# Nanobody design against an archaeal eL8/eL30/eS12/Gadd45 protein

The target is an archaeal ribosomal protein eL8/eL30/eS12/Gadd45 domain-containing protein.

Target sequence: MAKKKDVGEELKVLRQKVQDGKAIVGKERVLKQLKSGTLSKVFLSSNCPEKVKEDIQYYAQLAKIPVIELEQNNVELGLFCKKNYFISVVGSIGE

Starting nanobody, numbered sequentially along the chain: QVQLQESGGGLVQAGGSLRLSCAASGNISDIDALGWYRQAPGKEREFVAAIQRNGGTGYADSVKGRFTISRDNAKNTVYLQMNSLKPEDTAVYYCASIDGLYWGQGTQVTVSS

Structure prediction before any mutation:
């Protein structure tokens, strides 16, 4: 688990990806992109359901994609991604 | 650099109302969303509510329907209207960016039974 300071730095990366339109939101879309190998990182909310987390971690490991567990819950992450719904999983593309 | 200053805390009876304010100054263009967090003695800090620059809002389940977050862009100020207050709402309330990078110093809210 990353330190609080390190998680804050990862959020800066995610913020830039959201602004650039390079954030993929939602479990199903992220899993699809993990199988195609186009993601650079995956971010999980603090309250991401355990089954969802296990699925994401499995495919991220196969794709050699880092998984960052955020301190923000799914309400906060949804707001961070400029959405009006809860988000537990976000993937970034590029780089 | 961003500065966040809370105000409006105090002592109120259960069932009462308070309105908290958070004035933001500095390079506020770097802030995606501002929110309120609270910490009761001996407990972990918890999310209360947040509002995006464009007006979108989100609330913790424990305050939904009782608290309303709003913003005044001309004043760079975010408000938390707290209605139907309960003793379990007693805490220090912090204004913060939801990315965790900027925090105010906190304002005490005490709800007596």
């Amino acid at each position: 688990m990353a330190k609080k300071k390190d998680v804050g730095e990862e959020l800066k990366v995610l913020r830039q990806k959201v602004q650039d339109g390079k954030a993929i939101v939602g479990k199903e879309r992220v899993l699809k992109q993990l199988k195609s190998g186009t993601l650079s990182k995956v971010f999980l909310s603090s309250n991401c359901p355990e089954k969802v987390k296990e699925d994401i971690q499995y495919y991220a490991q196969l794709a050699k994609i880092p998984v960052i567990e955020l301190e923000q819950n799914n309400v906060e992450l949804g707001l961070f991604c400029k959405k009006n719904y809860f988000i537990s999983v976000v993937g970034s593309i590029g780089e | 650099q961003v500065q966040l200053q809370e105000s409006g805390g105090g002592l109120v009876q259960a069932g009462g109302s308070l309105r908290l304010s958070c004035a933001a100054s500095g390079n506020i263009s770097d802030i995606d969303a501002l929110g309120w967090y609270r910490q009761a003695p001996g407990k972990e800090r918890e999310f209360v509510a947040a509002i995006q620059r464009n007006g979108g809002t989100g609330y913790a389940d424990s305050v939904k329907g009782r608290f309303t977050i709003s913003r005044d862009n001309a004043k760079n100020t975010v408000y938390l209207q707290m209605n139907s207050l309960k003793p379990e709402d007693t805490a220090v309330y912090y204004c913060a960016s939801i990315d965790g990078l900027y925090w105010g110093q906190g304002t005490q809210v005490t709800v007596s039974s």

All structures and binding outcomes here are computed predictions, not measurements.

## 1. Gly56Asp/Asp99Gly

Gly56Asp/Asp99Gly is predicted to impair binding severely relative to the starting nanobody, which remains the template. In the template, Gly56 in CDR2 grazes target Leu79, and Asp99 in CDR3 rests against target Leu11. The mutant cannot be placed reliably, and this design does not separate the two mutations.

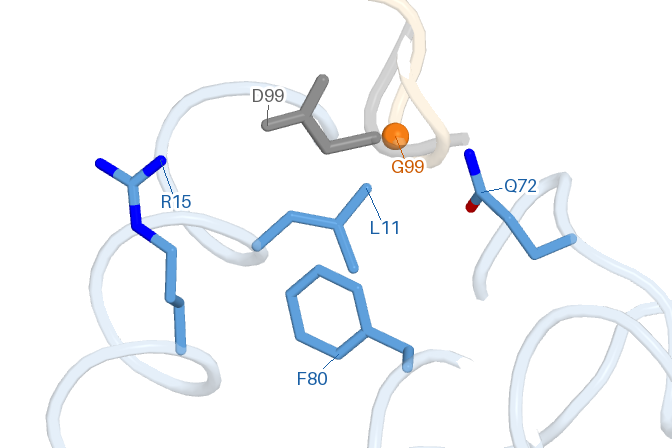
Asp99Gly overlaid on the template pose, with the old residue gray, the new one orange, and target Leu11, Arg15, Gln72 and Phe80 blue. Throughout, dashed lines are the polar contacts of just the one model drawn; the text counts only contacts that most of the models share.

## 2. Ile98Val

Ile98Val is computed to be strongly unfavorable. Ile98 in CDR3 lies against target Leu79 and Phe80 and makes a backbone hydrogen bond to target Gln72. Valine is only one carbon smaller, yet no dependable binding mode remains, suggesting that this template has little hydrophobic contact to spare.

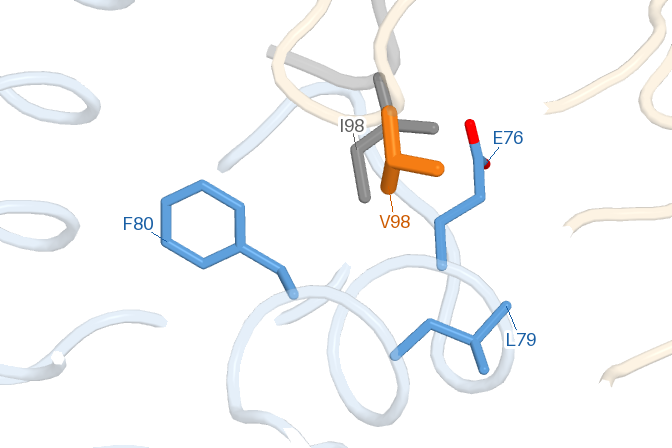
Ile98Val beside target Glu76, Leu79 and Phe80.

## 3. Ala33Ile

Ala33Ile is predicted to improve binding and joins the template. Alanine at this CDR1 position makes no consistent contact, whereas isoleucine reaches the helical target residues Leu79 and Phe80. Covering these nonpolar side chains probably explains the gain. Binder Ile98 also picks up contact with target Glu76.

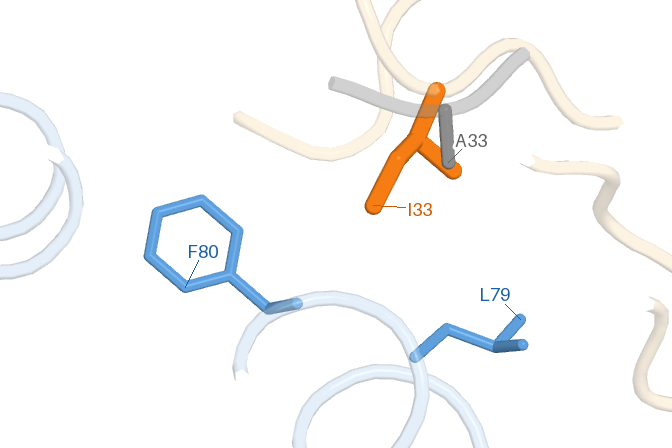
Ala33Ile with target Leu79 and Phe80.

## 4. Asp30Leu/Asp99Pro

The Asp30Leu/Asp99Pro design is expected to be a much weaker binder. In the template, Asp30 in CDR1 lightly contacts target Arg15, and Asp99 meets target Leu11. The mutant's placement is uncertain. Leucine removes a negative charge near the arginine and proline constrains the CDR3 backbone, so either could be responsible.

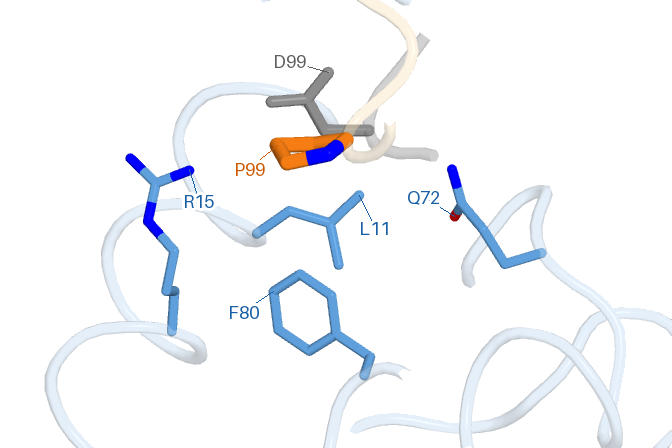
Asp99Pro overlaid on the template pose, near target Leu11, Arg15, Gln72 and Phe80.

## 5. Ile98Val

Ile98Val, now alongside Ile33, is predicted to weaken binding and is not kept. This time the complex holds together: like isoleucine, valine makes the backbone hydrogen bond to target Gln72 and touches target Glu76 and Phe80. Binder Asp32 gains contact with target Arg15. The extra packing from Ile33 may explain why the penalty is milder than in design 2.

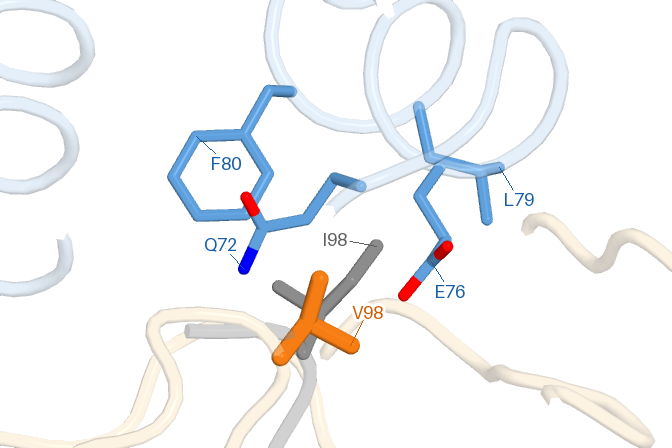
Ile98Val among target Gln72, Glu76, Leu79 and Phe80.

## 6. Asp99Gly

Asp99Gly alone is expected to hurt badly. It removes the side chain that leans on target Leu11, and the nanobody no longer settles into a reliable orientation. Lost contact or a more flexible CDR3 could be the cause, and this mutation may also account for design 1.

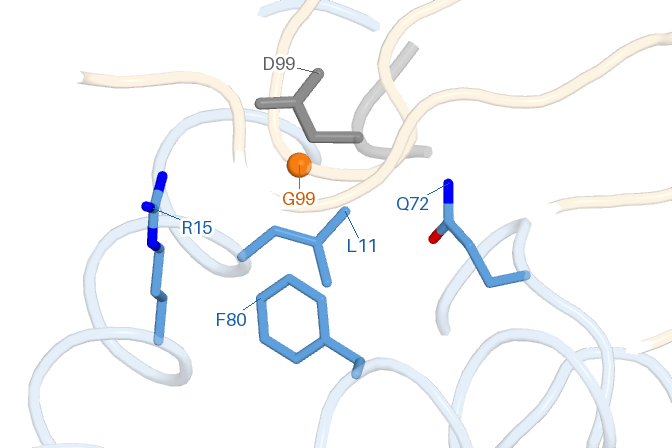
Asp99Gly with target Leu11, Arg15, Gln72 and Phe80.

## 7. Gly58Ser/Ile98Phe

Gly58Ser/Ile98Phe is computed to be highly unfavorable. The template's Gly58 in CDR2 skims target Val75 and Leu79, while its Ile98 fits against target Glu76 and Phe80. Both mutations add bulk and could crowd the target helix, but without a trustworthy model of the complex neither can be singled out.

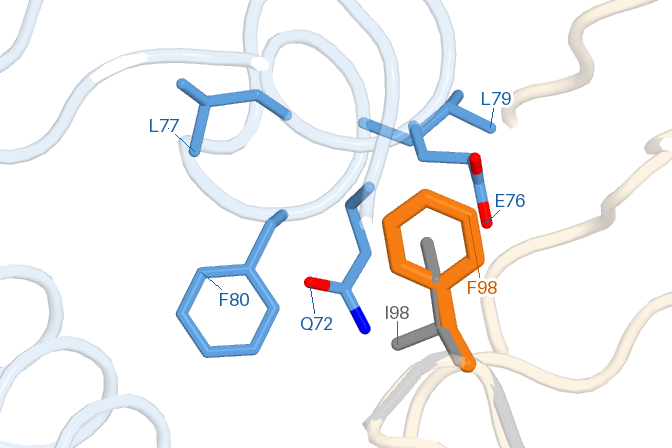
Ile98Phe overlaid on the template pose, among target Gln72, Glu76, Leu77, Leu79 and Phe80.

## 8. Ile98Val/Gly100Arg

Ile98Val/Gly100Arg is predicted to strengthen binding, and both mutations enter the template. Val98 keeps the contacts of isoleucine. Gly100 in CDR3 only brushes target Lys4 and Gln72, whereas arginine forms salt bridges with target Glu71 and Glu76 and a hydrogen bond to the Glu71 backbone. This design differs from design 5 only by Arg100, so the gain belongs to the arginine, whose long, positive side chain appears well matched to this acidic patch.

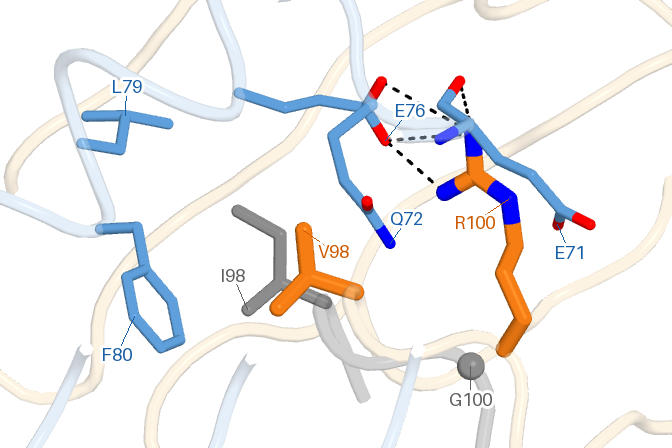
Ile98Val/Gly100Arg with target Glu71, Gln72, Glu76, Leu79 and Phe80.

## 9. Val98Thr

The Val98Thr design is expected to be a weaker binder. Threonine preserves the backbone hydrogen bond to target Gln72 but loses valine's packing against target Glu76 and Phe80. The two residues are similar in shape, so replacing a methyl with a hydroxyl seems to make the side chain too polar for this site.

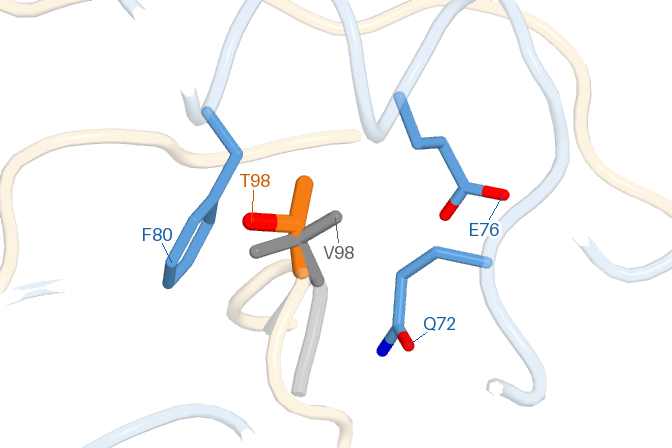
Val98Thr beside target Gln72, Glu76 and Phe80.

## 10. Gly58Tyr

Gly58Tyr is predicted to weaken binding sharply. Glycine sits just within reach of target Val75 and Leu79, and with tyrosine no convincing complex emerges. The nanobody probably passes too close to the helix here to accommodate an aromatic ring.

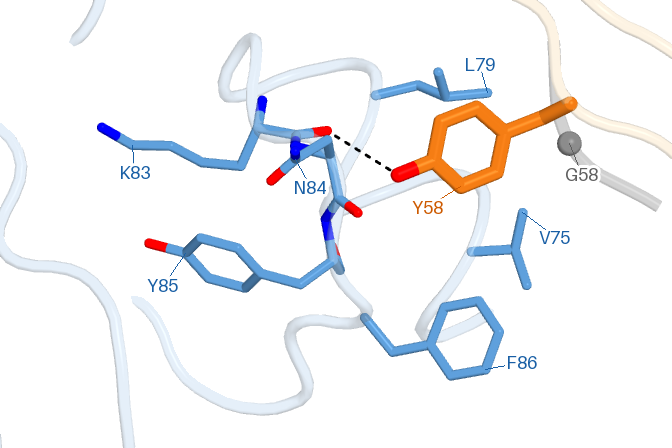
Gly58Tyr with target Val75, Leu79, Lys83, Asn84, Tyr85 and Phe86.

## 11. Leu101Phe

Leu101Phe is computed to be about neutral, and the template keeps leucine. Leu101 in CDR3 has only glancing contact with target Lys12, and phenylalanine finds no steady partner. The position appears peripheral to the interface.

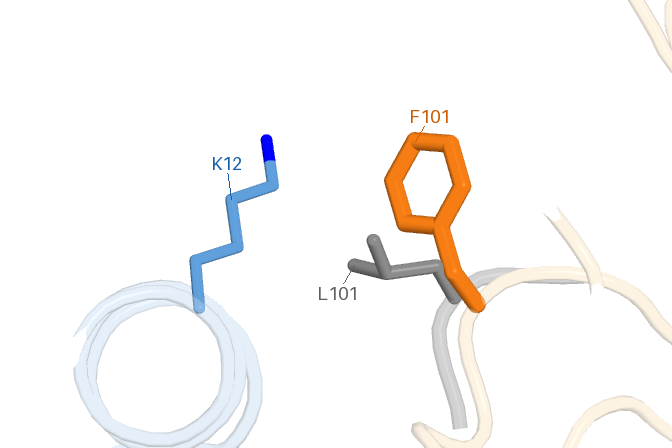
Leu101Phe and target Lys12.

## 12. Ile33Ala

The reversion Ile33Ala is expected to hurt greatly. Alanine gives up the contacts with target Leu79 and Phe80 and makes no lasting ones in return. This agrees with design 3 and suggests that the salt bridges of binder Arg100 cannot replace the hydrophobic packing.

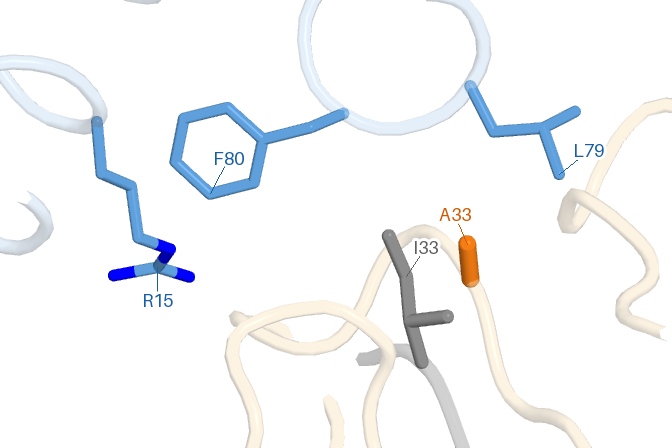
Ile33Ala near target Arg15, Leu79 and Phe80.

## 13. Gly56Ser/Asp99Ser

Gly56Ser/Asp99Ser is predicted to leave binding essentially unchanged and is not adopted. Ser56, like glycine, grazes target Leu79. Asp99 in this template only brushes target Gly8, Leu11 and Gln72, while Ser99 makes a backbone hydrogen bond to Gln72. Binder Arg100 gains packing against target Glu71, and binder Gln52 loses its packing against target Leu79.

Unless the mutations offset each other, position 99 does not need a negative charge. Glycine, and perhaps proline, may instead disturb the shape of the loop.

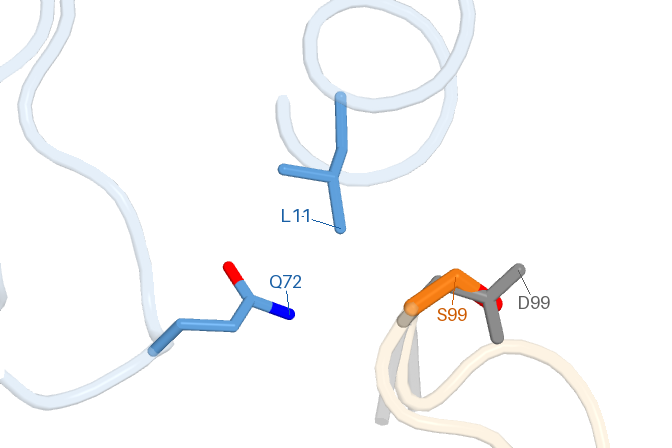
Asp99Ser with target Leu11 and Gln72.

## 14. Val98Ala/Arg100Leu

Val98Ala/Arg100Leu is predicted to impair binding heavily. Alanine trims the side chain that meets target Glu76 and Phe80, and leucine cannot form arginine's salt bridges to target Glu71 and Glu76. The modeled complex is unreliable, and either loss or both could be to blame.

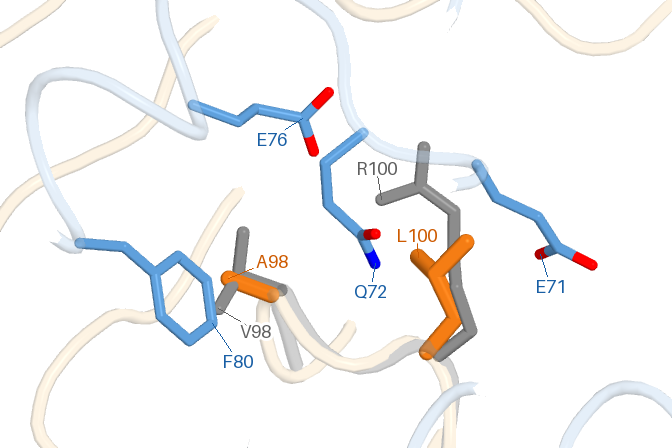
Val98Ala/Arg100Leu beside target Glu71, Gln72, Glu76 and Phe80.

## 15. Gly58Gln/Arg100Ile

With Gly58Gln/Arg100Ile, the nanobody is expected to be a far weaker binder. Glutamine adds bulk where glycine approaches target Val75 and Leu79, while isoleucine offers no polar group to the target's two glutamates. No clear binding mode is found, and the two effects cannot be separated.

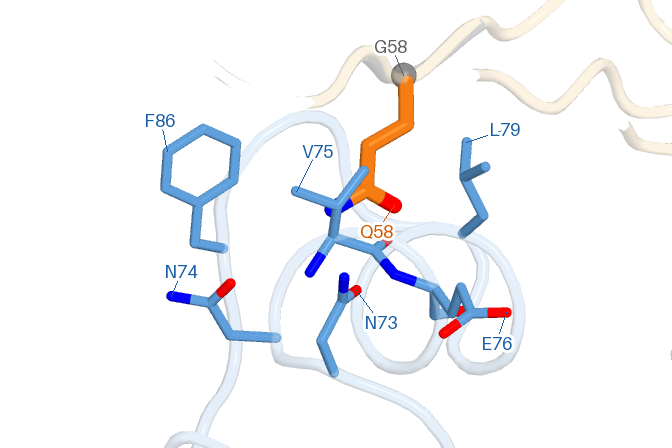
Gly58Gln overlaid on the template pose, near target Asn73, Asn74, Val75, Glu76, Leu79 and Phe86.

## 16. Arg100Tyr

Arg100Tyr is computed to make little difference, so arginine stays. In place of the salt bridges and the bond to the target backbone, tyrosine lies against target Glu71, Gln72 and Glu76 and hydrogen bonds to Glu76. Positive charge therefore seems dispensable when a large side chain supplies both packing and a hydrogen bond donor.

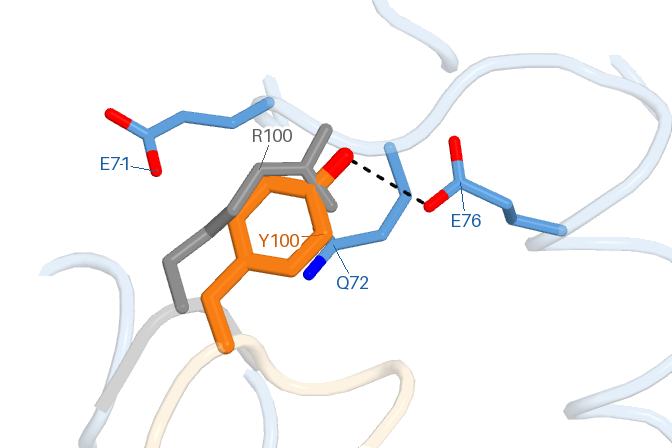
Arg100Tyr with target Glu71, Gln72 and Glu76.

## 17. Gly56Leu

Gly56Leu is expected to help and is carried into the template. Where glycine only skims target Leu79, leucine settles against the target loop residues Lys82, Lys83 and Asn84, perhaps using the nonpolar stems of the lysines. The new contact apparently outweighs two losses: the salt bridge from binder Asp32 to target Lys82, and the packing of binder Gln52 against target Leu79.

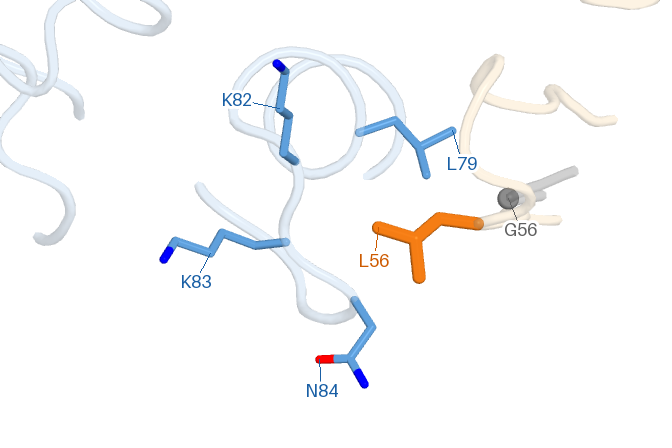
Gly56Leu beside target Leu79, Lys82, Lys83 and Asn84.

## 18. Leu56Tyr/Val98Arg

Leu56Tyr/Val98Arg is computed to be very unfavorable. The template's Leu56 contacts target Lys82, Lys83 and Asn84, and its Val98 contacts target Gln72 and Glu76, but the mutant has no well-defined position. A long, charged residue at the sensitive position 98 is a plausible cause, although tyrosine may also fit the loop poorly.

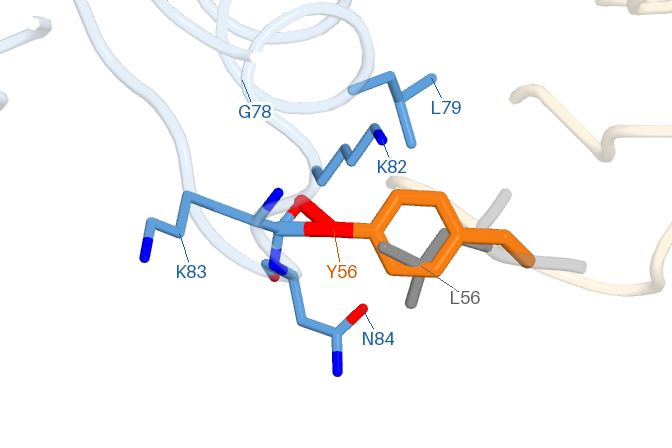
Leu56Tyr with target Gly78, Leu79, Lys82, Lys83 and Asn84.

## The final design and what the target wants

The best design is design 17, which carries Ala33Ile/Gly56Leu/Ile98Val/Gly100Arg. It is expected to be a much stronger binder than the starting nanobody, and its interface is modeled with confidence.

Final sequence: QVQLQESGGGLVQAGGSLRLSCAASGNISDIDILGWYRQAPGKEREFVAAIQRNGLTGYADSVKGRFTISRDNAKNTVYLQMNSLKPEDTAVYYCASVDRLYWGQGTQVTVSS

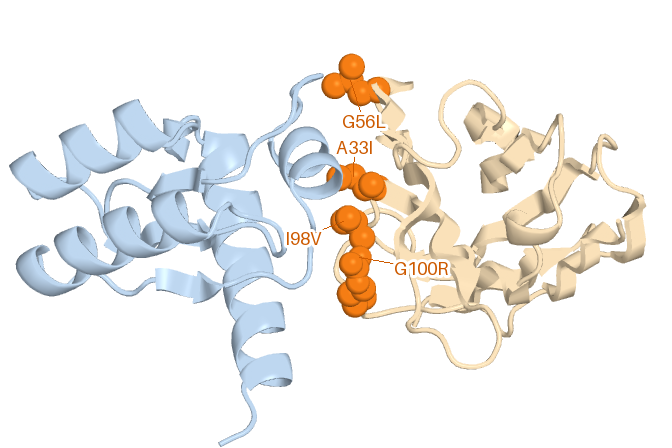
The final complex, with the target pale blue, the binder pale orange and the side chains that differ from the start as orange spheres.

The predictions favor aliphatic side chains at three binder positions. Isoleucine at 33 covers target Leu79 and Phe80, and leucine at 56 reaches the target loop from Lys82 to Asn84. Position 98 sits against target Glu76 and makes a backbone hydrogen bond to target Gln72. Although the final design has valine there, isoleucine is preferred in both direct comparisons and remains untested with Arg100.

At binder position 100, the predictions favor a large hydrogen bond donor, arginine or tyrosine, facing target Glu71 and Glu76. Unchanged binder residues complete the modeled interface, though none is mutated alone. Asp30 and Asp32 form salt bridges with target Arg15, and Gln52 bonds to the backbone of target Leu79. In the framework, Tyr37 hydrogen bonds to target Glu76, and Phe47 covers target Asn73, Val75 and Glu76.

The predictions also favor keeping glycine at binder position 58 and aspartate or serine at 99, while 101 accepts leucine or phenylalanine. They argue directly against alanine at 33, tyrosine at 58, threonine at 98 and glycine at 99. Serine or glutamine at 58, alanine, phenylalanine or arginine at 98, proline at 99, and leucine or isoleucine at 100 also look risky, though the evidence for these comes only from paired mutations.